The target is Protein DA1 from an unclassified Amycolatopsis, possibly a single domain of it: MRVNGAALLALRGGLSCASHRESVTCAFCEHRVRVRPATWCDLGSGVLRCELCAHDAVDLQRQVAPVLGRVRQSLARRGLALRQPAKVRLVPPHELLEFGRGQGHALGATTIRYRQDEPGRVADIRIVAGLPVELFYGVAAHEFGHAWLAQRRHGRLRPEIAEGLSEALAYGVLRDLETPLAAQIRERMKINPDPVYGAGFRLVRDAILRFGLSGVLDSLVRAGELPGRLLA

The starting design is a 79-residue minibinder: MSKYSKEARKLLKETEELIKRGASLEELEKQEKKVRAFYSKMDKDAPDEFDEEDFDLIKEVFDKLEDALDEVRRKKKRQ

Co-folded model of the target and the binder:
């Protein structure tokens, strides 16, 4: 018995700006210019990357494995080791655009085959090709959050909890990086106005501060809720 | 070429042989523990030596084991 599903996951830091039709913006660092420089790359579907974000970008599938090793190790130190490997594929932006509608672009997705009365199995993880390495770290950590949850419980969580945990993990991995871009991404996550990704991040972050990450993880696996809700 | 490639291929072959001969639930569960212990050690001790092909091999082993375990468990529930 198998259930195919997809979880849409995105780090949204104002990648779409409807207020400035006359200017162009780097999708990743949000640098804005009036005229697109020749050094900027169009990754497809209007996703523009400036030359600074290109410097250490993850463009090719062969670059993925070493970067993922560091993400997996960082998450394992936080108590999140996957029970089984999850394959990560680089994809063009257009494969994920429908999942980012209205909020900007989706940068990653985790495909889960759900089973009745058993934990799900992760079919694959897709991440947009061409991300600067810092953003790749964050997106991969976010998608591994969904993979980790799927491998340890059956049934779905409320979107703000599932996305909030995944965002909190991305934030933690990004804290390990000491670059201006990593700091900028973390700040955008903290102030994200989205009711699921932004508010969800703050909700789960506050629960982690009160109960510890392991306390939150145990509660989500056992009961599908943040700790303390039943005791209030 | 990695030091893990040989063991990953051995685990795949062992798993395929268990499935082919219709191994018991206990035998399949023992194999799953063995494969999980190998994966955990590989991931912990040598994350920088991770090879995408080794990763794919171990994922294939897990997929085959989980399918076999699901089938055996399904049959026992029907008894």
């Amino acid at each position: 018995m198998r259930v195919n599903g997809a979880a849409l996951l995105a780090l949204r830091g104002g990648l779409s700006c409807a207020s400035h039709r006359e200017s162009v913006t780097c999708a990743f660092c949000e640098h804005r210019v009036r005229v697109r420089p020749a050094t900027w790359c169009d990754l497809g579907s209007g996703v523009l990357r400036c030359e600074l974000c290109a410097h250490d970008a993850v463009d090719l599938q062969r670059q993925v494995a070493p970067v993922l090793g560091r993400v997996r190790q960082s998450l394992a130190r936080r108590g999140l080791a996957l029970r089984q490997p999850a394959k990560v594929r680089l994809v063009p932006p257009h494969e994920l655009l429908e999942f980012g509608r209205g909020q900007g672009h989706a940068l990653g997705a985790t495909t889960i085959r759900y089973r009745q009365d058993e934990p799900g199995r992760v079919a694959d993880i897709r991440i947009v090709a061409g991300l600067p390495v810092e953003l790749f770290y964050g997106v991969a950590a976010h998608e591994f959050g969904h993979a980790w949850l799927a491998q340890r419980r059956h049934g779905r969580l409320r979107p703000e909890i599932a996305e909030g945990l995944s965002e909190a993990l991305a934030y933690g991995v990004l804290r390990d990086l000491e670059t201006p871009l990593a700091a900028q991404i973390r700040e955008r996550m903290k102030i994200n106005p989205d009711p699921v990704y932004g508010a969800g991040f703050r909700l789960v972050r506050d629960a982690i501060l009160r109960f510890g990450l392991s306390g939150v993880l145990d509660s989500l696996v056992r009961a599908g809720e943040l700790p303390g809700r039943l005791l209030a | 070429m990695s030091k893990y490639s040989k063991e990953a291929r051995k685990l795949l072959k062992e798993t395929e042989e268990l499935i082919k001969r219709g191994a018991s639930l206990e035998e399949l569960e023992k194999q799953e523990k063995k494969v999980r212990a190998f994966y955990s050690k590989m991931d912990k001790d040598a994350p920088d030596e991770f090879d995408e092909e080794d990763f794919d091999l171990i994922k294939e082993v897990f997929d085959k084991l989980e399918d076999a375990l699901d089938e055996v468990r399904r049959k026992k529930k029907r008894q």

The site on the target spans a helix bearing A65, R72 and Q73, a loop running from A81 to K87, and a neighbouring loop and strand carrying R115 and R121. It is rich in positive charge. The binder approaches with its second and third helices, laying Y39, F55, I58 and F62 against target P85 and pairing acidic side chains with the basic ones nearby. All structures and effects described here are computed, and none has been confirmed by experiment. Each trial mutates the working design, the best binder so far.

Once R36Y+K59F is made in the first trial, the predicted interaction with the target is severely undermined. Binder R36 normally hydrogen-bonds to the backbone of target R83, while K59 rests against target K87. The aromatic replacements yield no reliable model of the complex, so neither can be singled out.

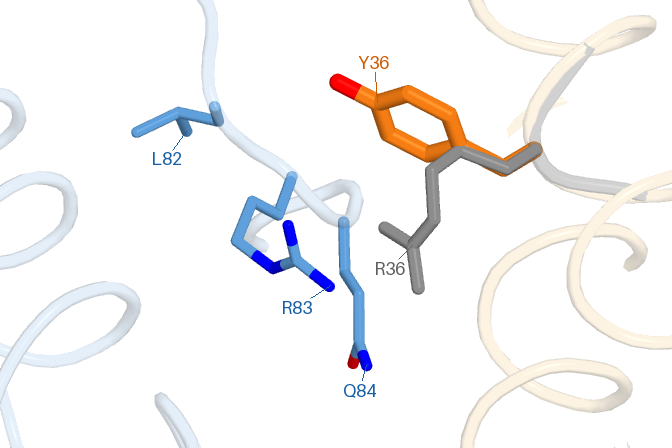
R36Y, overlaid on the earlier pose, beside target L82, R83 and Q84, with the old side chain gray, the new one orange and the target's residues blue. Dashes in these pictures mark polar contacts in a single prediction; the description keeps to bonds found in a majority of the models.

With E66R introduced, predicted affinity falls steeply. Binder E66 forms a salt bridge with target R115, hydrogen-bonds to Q84 and leans on R121. The variant has no dependable pose, but reversing the charge beside these arginines probably turns attraction into repulsion.

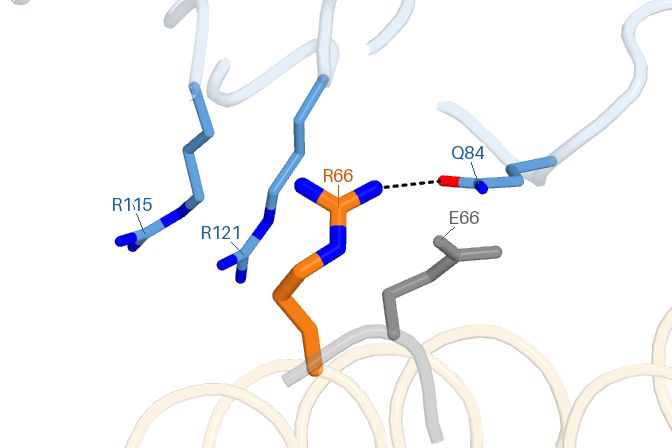
E66R with target Q84, R115 and R121.

T15S+R36K is predicted to weaken binding, and its pose is uncertain. Binder T15 has no lasting contact with the target. Lysine keeps the charge at position 36 but may not reproduce arginine's hydrogen bond to the target R83 backbone, although an indirect effect of T15S remains possible.

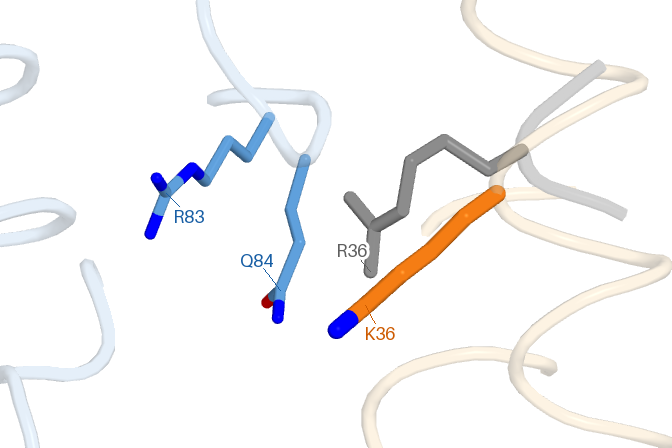
R36K with target R83 and Q84.

After F55W+E66D, the modelled interaction is about as strong as before, and the working design stands. Tryptophan keeps the packing on target R72 and P85 and adds a hydrogen bond to the A86 backbone, while binder Y39 gains one to the target L82 backbone. The shorter aspartate still reaches target Q84 and R121 but loses the R115 salt bridge. Gains and loss may cancel.

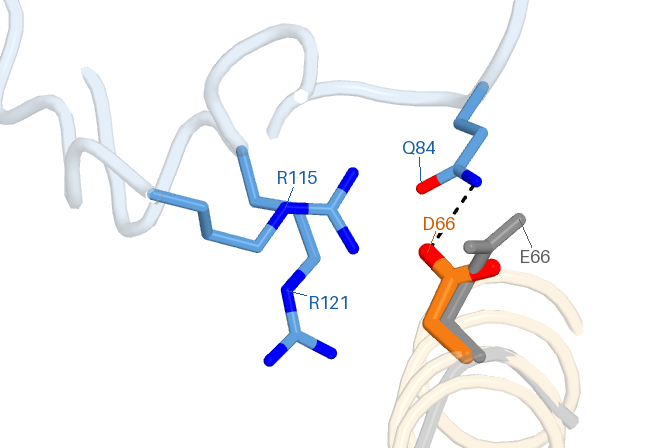
E66D with target Q84, R115 and R121.

With F55D+K59M+D70E, computed affinity drops sharply, and no credible pose emerges. The mutations remove the ring lying on target R72 and P85, neutralize the lysine beside target K87, and lengthen the acid paired with target R115. Any of these could contribute.

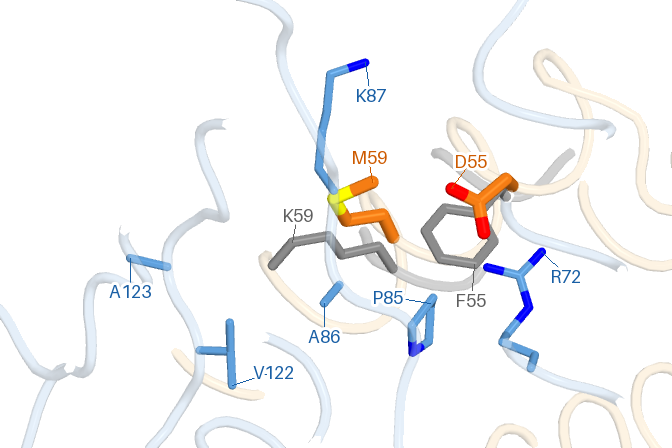
K59M and F55D with target R72, P85, A86, K87, V122 and A123.

K59W+D70Q is expected to weaken binding greatly. A bulky indole replaces the flexible lysine against target K87, and neutral glutamine cannot keep the salt bridge to target R115. Without a trustworthy pose, crowding and lost charge are both only plausible explanations.

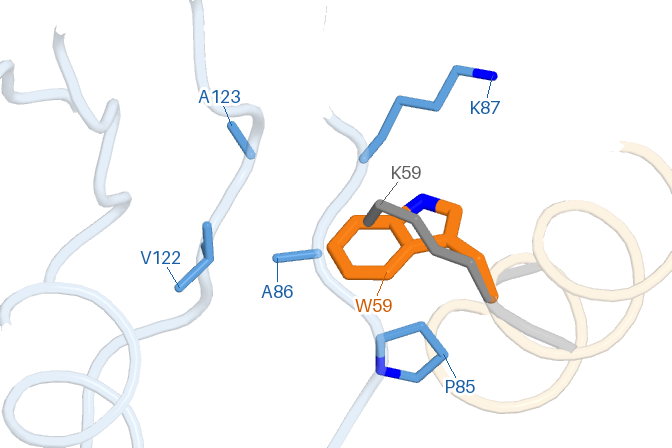
K59W, overlaid on the earlier pose, with target P85, A86, K87, V122 and A123.

Once Y39G+K59R is made, the predicted interaction is badly undermined, leaving the complex poorly defined. Glycine removes the ring that covers target R83, Q84 and P85, and tends to destabilize helices. That could mask whether arginine is an acceptable substitute at binder position 59.

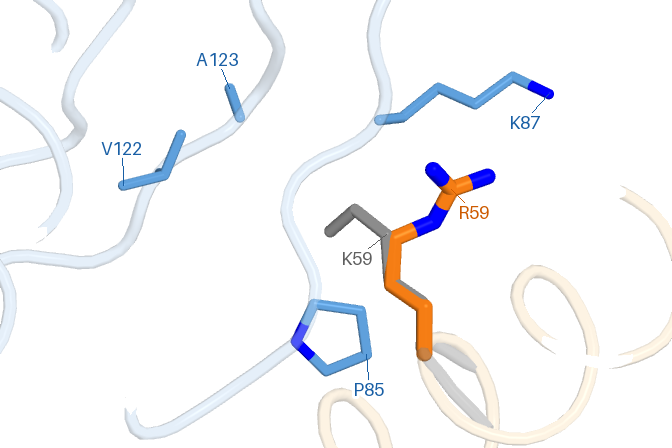
K59R, overlaid on the earlier pose, with target P85, K87, V122 and A123.

With R36P+D56E+E66V in place, modelled affinity plunges, and the binder cannot be placed reliably. Proline may distort the second helix, valine cannot make the polar bonds to target Q84 and R115, and glutamate lengthens the partner of target K87. Their effects cannot be separated.

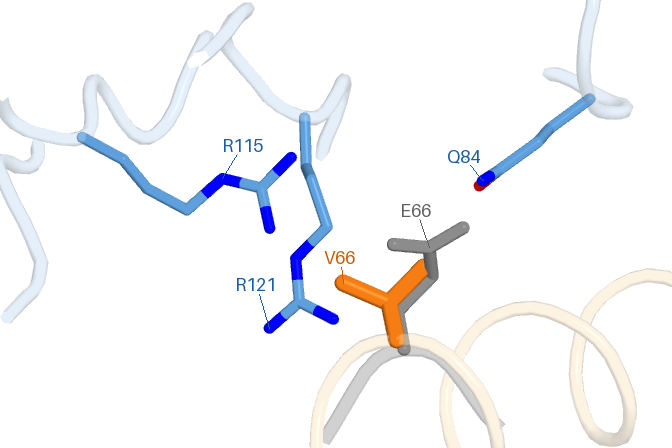
E66V, overlaid on the earlier pose, with target Q84, R115 and R121.

F55Y+R74K is predicted to strengthen binding, and becomes the working design. Tyrosine packs on target R72 and P85 as phenylalanine does, and position 74 makes no consistent contact either way. Binder Y39 gains a hydrogen bond to the target L82 backbone, while binder D43 parts from target R72 and binder F50 from target A65. These exchanges do not clearly explain the gain.

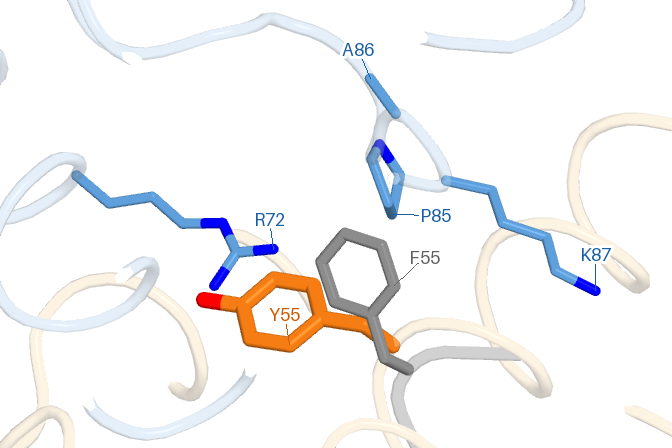
F55Y with target R72, P85, A86 and K87.

After R36Y+Y39I+K59M, the computed interaction is far weaker and has no convincing geometry. All three original residues engage the target loop: R36 and Y39 bond to its backbone, and K59 now lies along P85 and K87. The replacements may give up too much of this polar and shape complementarity at once.

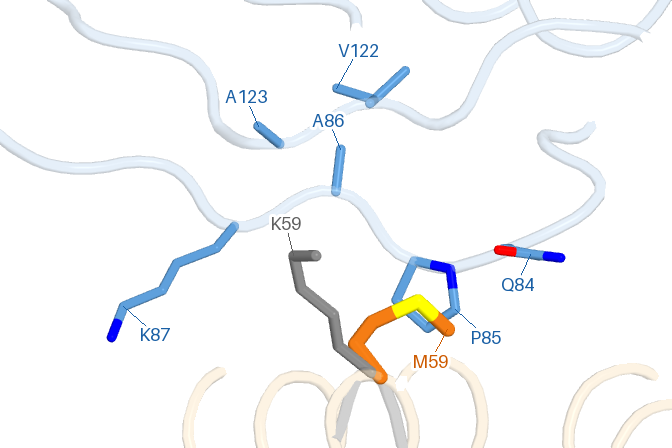
K59M, overlaid on the earlier pose, with target Q84, P85, A86, K87, V122 and A123.

With Y39N+F62M introduced, predicted affinity falls. Asparagine hydrogen-bonds to target R72 and the L82 and R83 backbone, but its packing shrinks to P85. Methionine shifts from target Q84 and P85 to R83 and Q84. Binder D43 regains target R72, while E66 slips off target R121. The added polar bonds apparently do not repay the loss of aromatic surface.

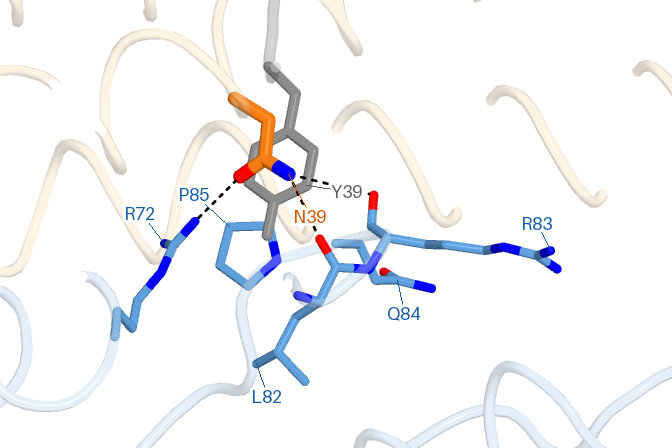
Y39N with target R72, L82, R83, Q84 and P85.

D51N+K59Y is expected to weaken binding, with the pose left in doubt. Binder D51 sits in a loop without a persistent target contact, so suspicion falls on exchanging the slender lysine against target P85 and K87 for a rigid ring. The lost negative charge could also matter.

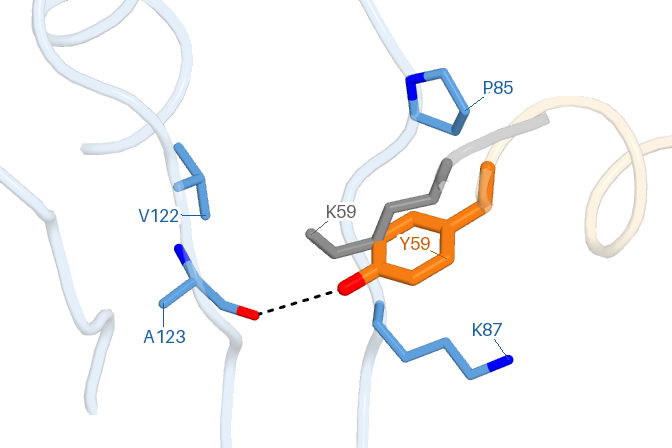
K59Y with target P85, K87, V122 and A123.

Once D48P is made, the predicted interaction is strengthened, and the mutation is carried forward. The aspartate has no regular partner, whereas proline settles against G69, R70 and Q73 of the target helix, taking over the Q73 contact from binder P47. Proline may also stiffen the binder's loop, lowering the cost of ordering it.

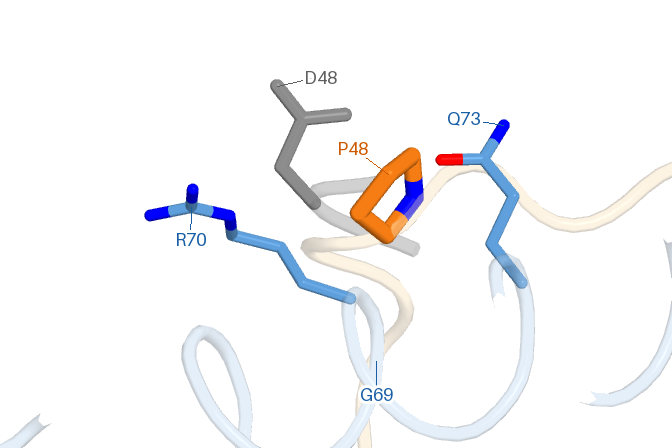
D48P with target G69, R70 and Q73.

With D51S+D54E+I58V, computed affinity rises, and all three join the working design. Valine keeps isoleucine's contact with target P85, serine just grazes target A65, and position 54 remains without a partner. Binder P48 loses target G69 and R70, so the contacts offer no clear reason for the improvement.

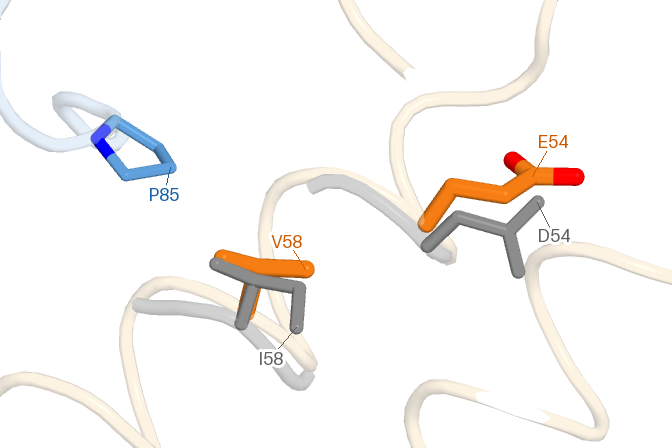
I58V and D54E with target P85.

Y39W+E52T is predicted to weaken binding greatly. Tryptophan retains the bond to the target L82 backbone and the packing on R83, Q84 and P85. However, threonine only brushes target Q61 and A65, where glutamate packs on A65, and binder K59 leaves target P85. The larger ring may shift the fit, or the lost acid may matter; these modest changes hardly account for so large a drop.

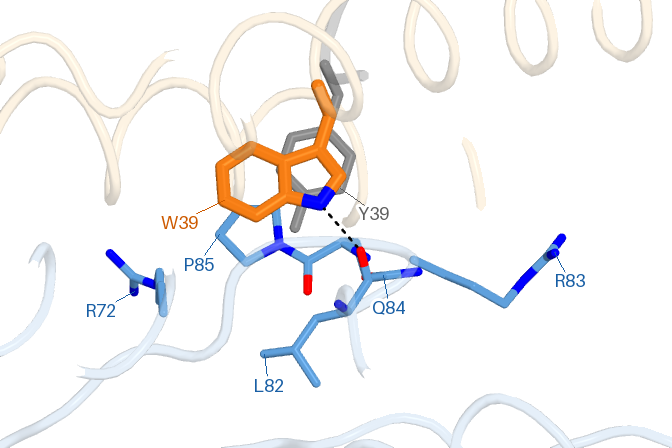
Y39W with target R72, L82, R83, Q84 and P85.

After Y39L alone, the modelled interaction is severely undermined. Leucine touches target Q84 and P85 but loses R83 and, lacking a hydroxyl, the bond to the L82 backbone. Binder V58 leaves target P85, and binder D63 and E66 lose their salt bridges to target R121 and R115. New contacts from binder R36, D43 and K44 do not compensate, suggesting that tyrosine helps seat the whole interface.

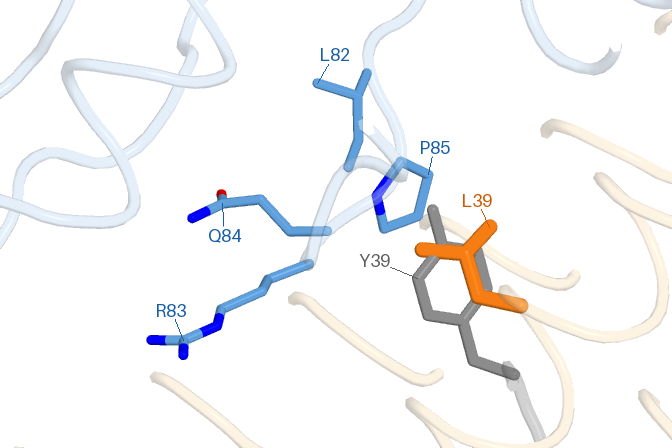
Y39L with target L82, R83, Q84 and P85.

With D56Q+D67Y introduced, predicted affinity falls steeply. Position 56 only skims the target near K87 before and after, whereas tyrosine at 67 abandons the salt bridge to target R121. Binder E66 switches from target R115 to R121. Disruption of this charge network is the likelier cause, though neither mutation is tested alone.

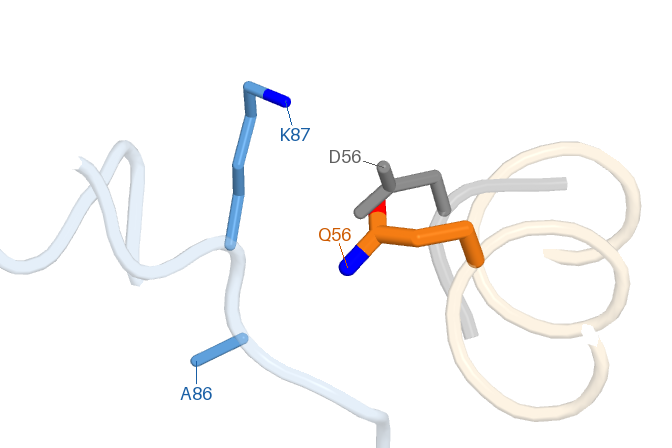
D56Q with target A86 and K87.

The best design carries D48P+D51S+D54E+F55Y+I58V+R74K. It has a confidently modelled interface and is predicted to bind far better than the start: MSKYSKEARKLLKETEELIKRGASLEELEKQEKKVRAFYSKMDKDAPPEFSEEEYDLVKEVFDKLEDALDEVRKKKKRQ

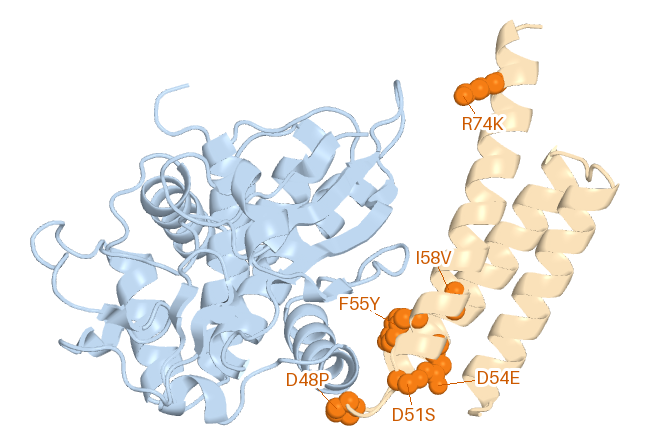
The final complex, with the target pale blue, the binder pale orange and side chains that differ from the start shown as orange spheres.

The predictions favor a binder that encloses target P85 with Y39, an aromatic at 55, a branched aliphatic residue at 58, and F62. Tyrosine at 39 combines a broad ring with a hydrogen bond to the target backbone; leucine is a poor substitute, and no variant with another residue there holds up. Proline suits binder loop position 48.

Around this core, the models favor acids at binder positions 63, 66, 67 and 70, facing target R115 and R121. They also favor keeping R36, bonded to the target R83 backbone, and K59, which in the final model runs along target P85 to K87 and hydrogen-bonds to the V122 and A123 backbone. Every variant replacing R36 or K59 fares worse, though always alongside other mutations. The changes to avoid, on these predictions, are a positive charge at 66, neutralizing the acidic patch, and stripping aromatic rings from around target P85.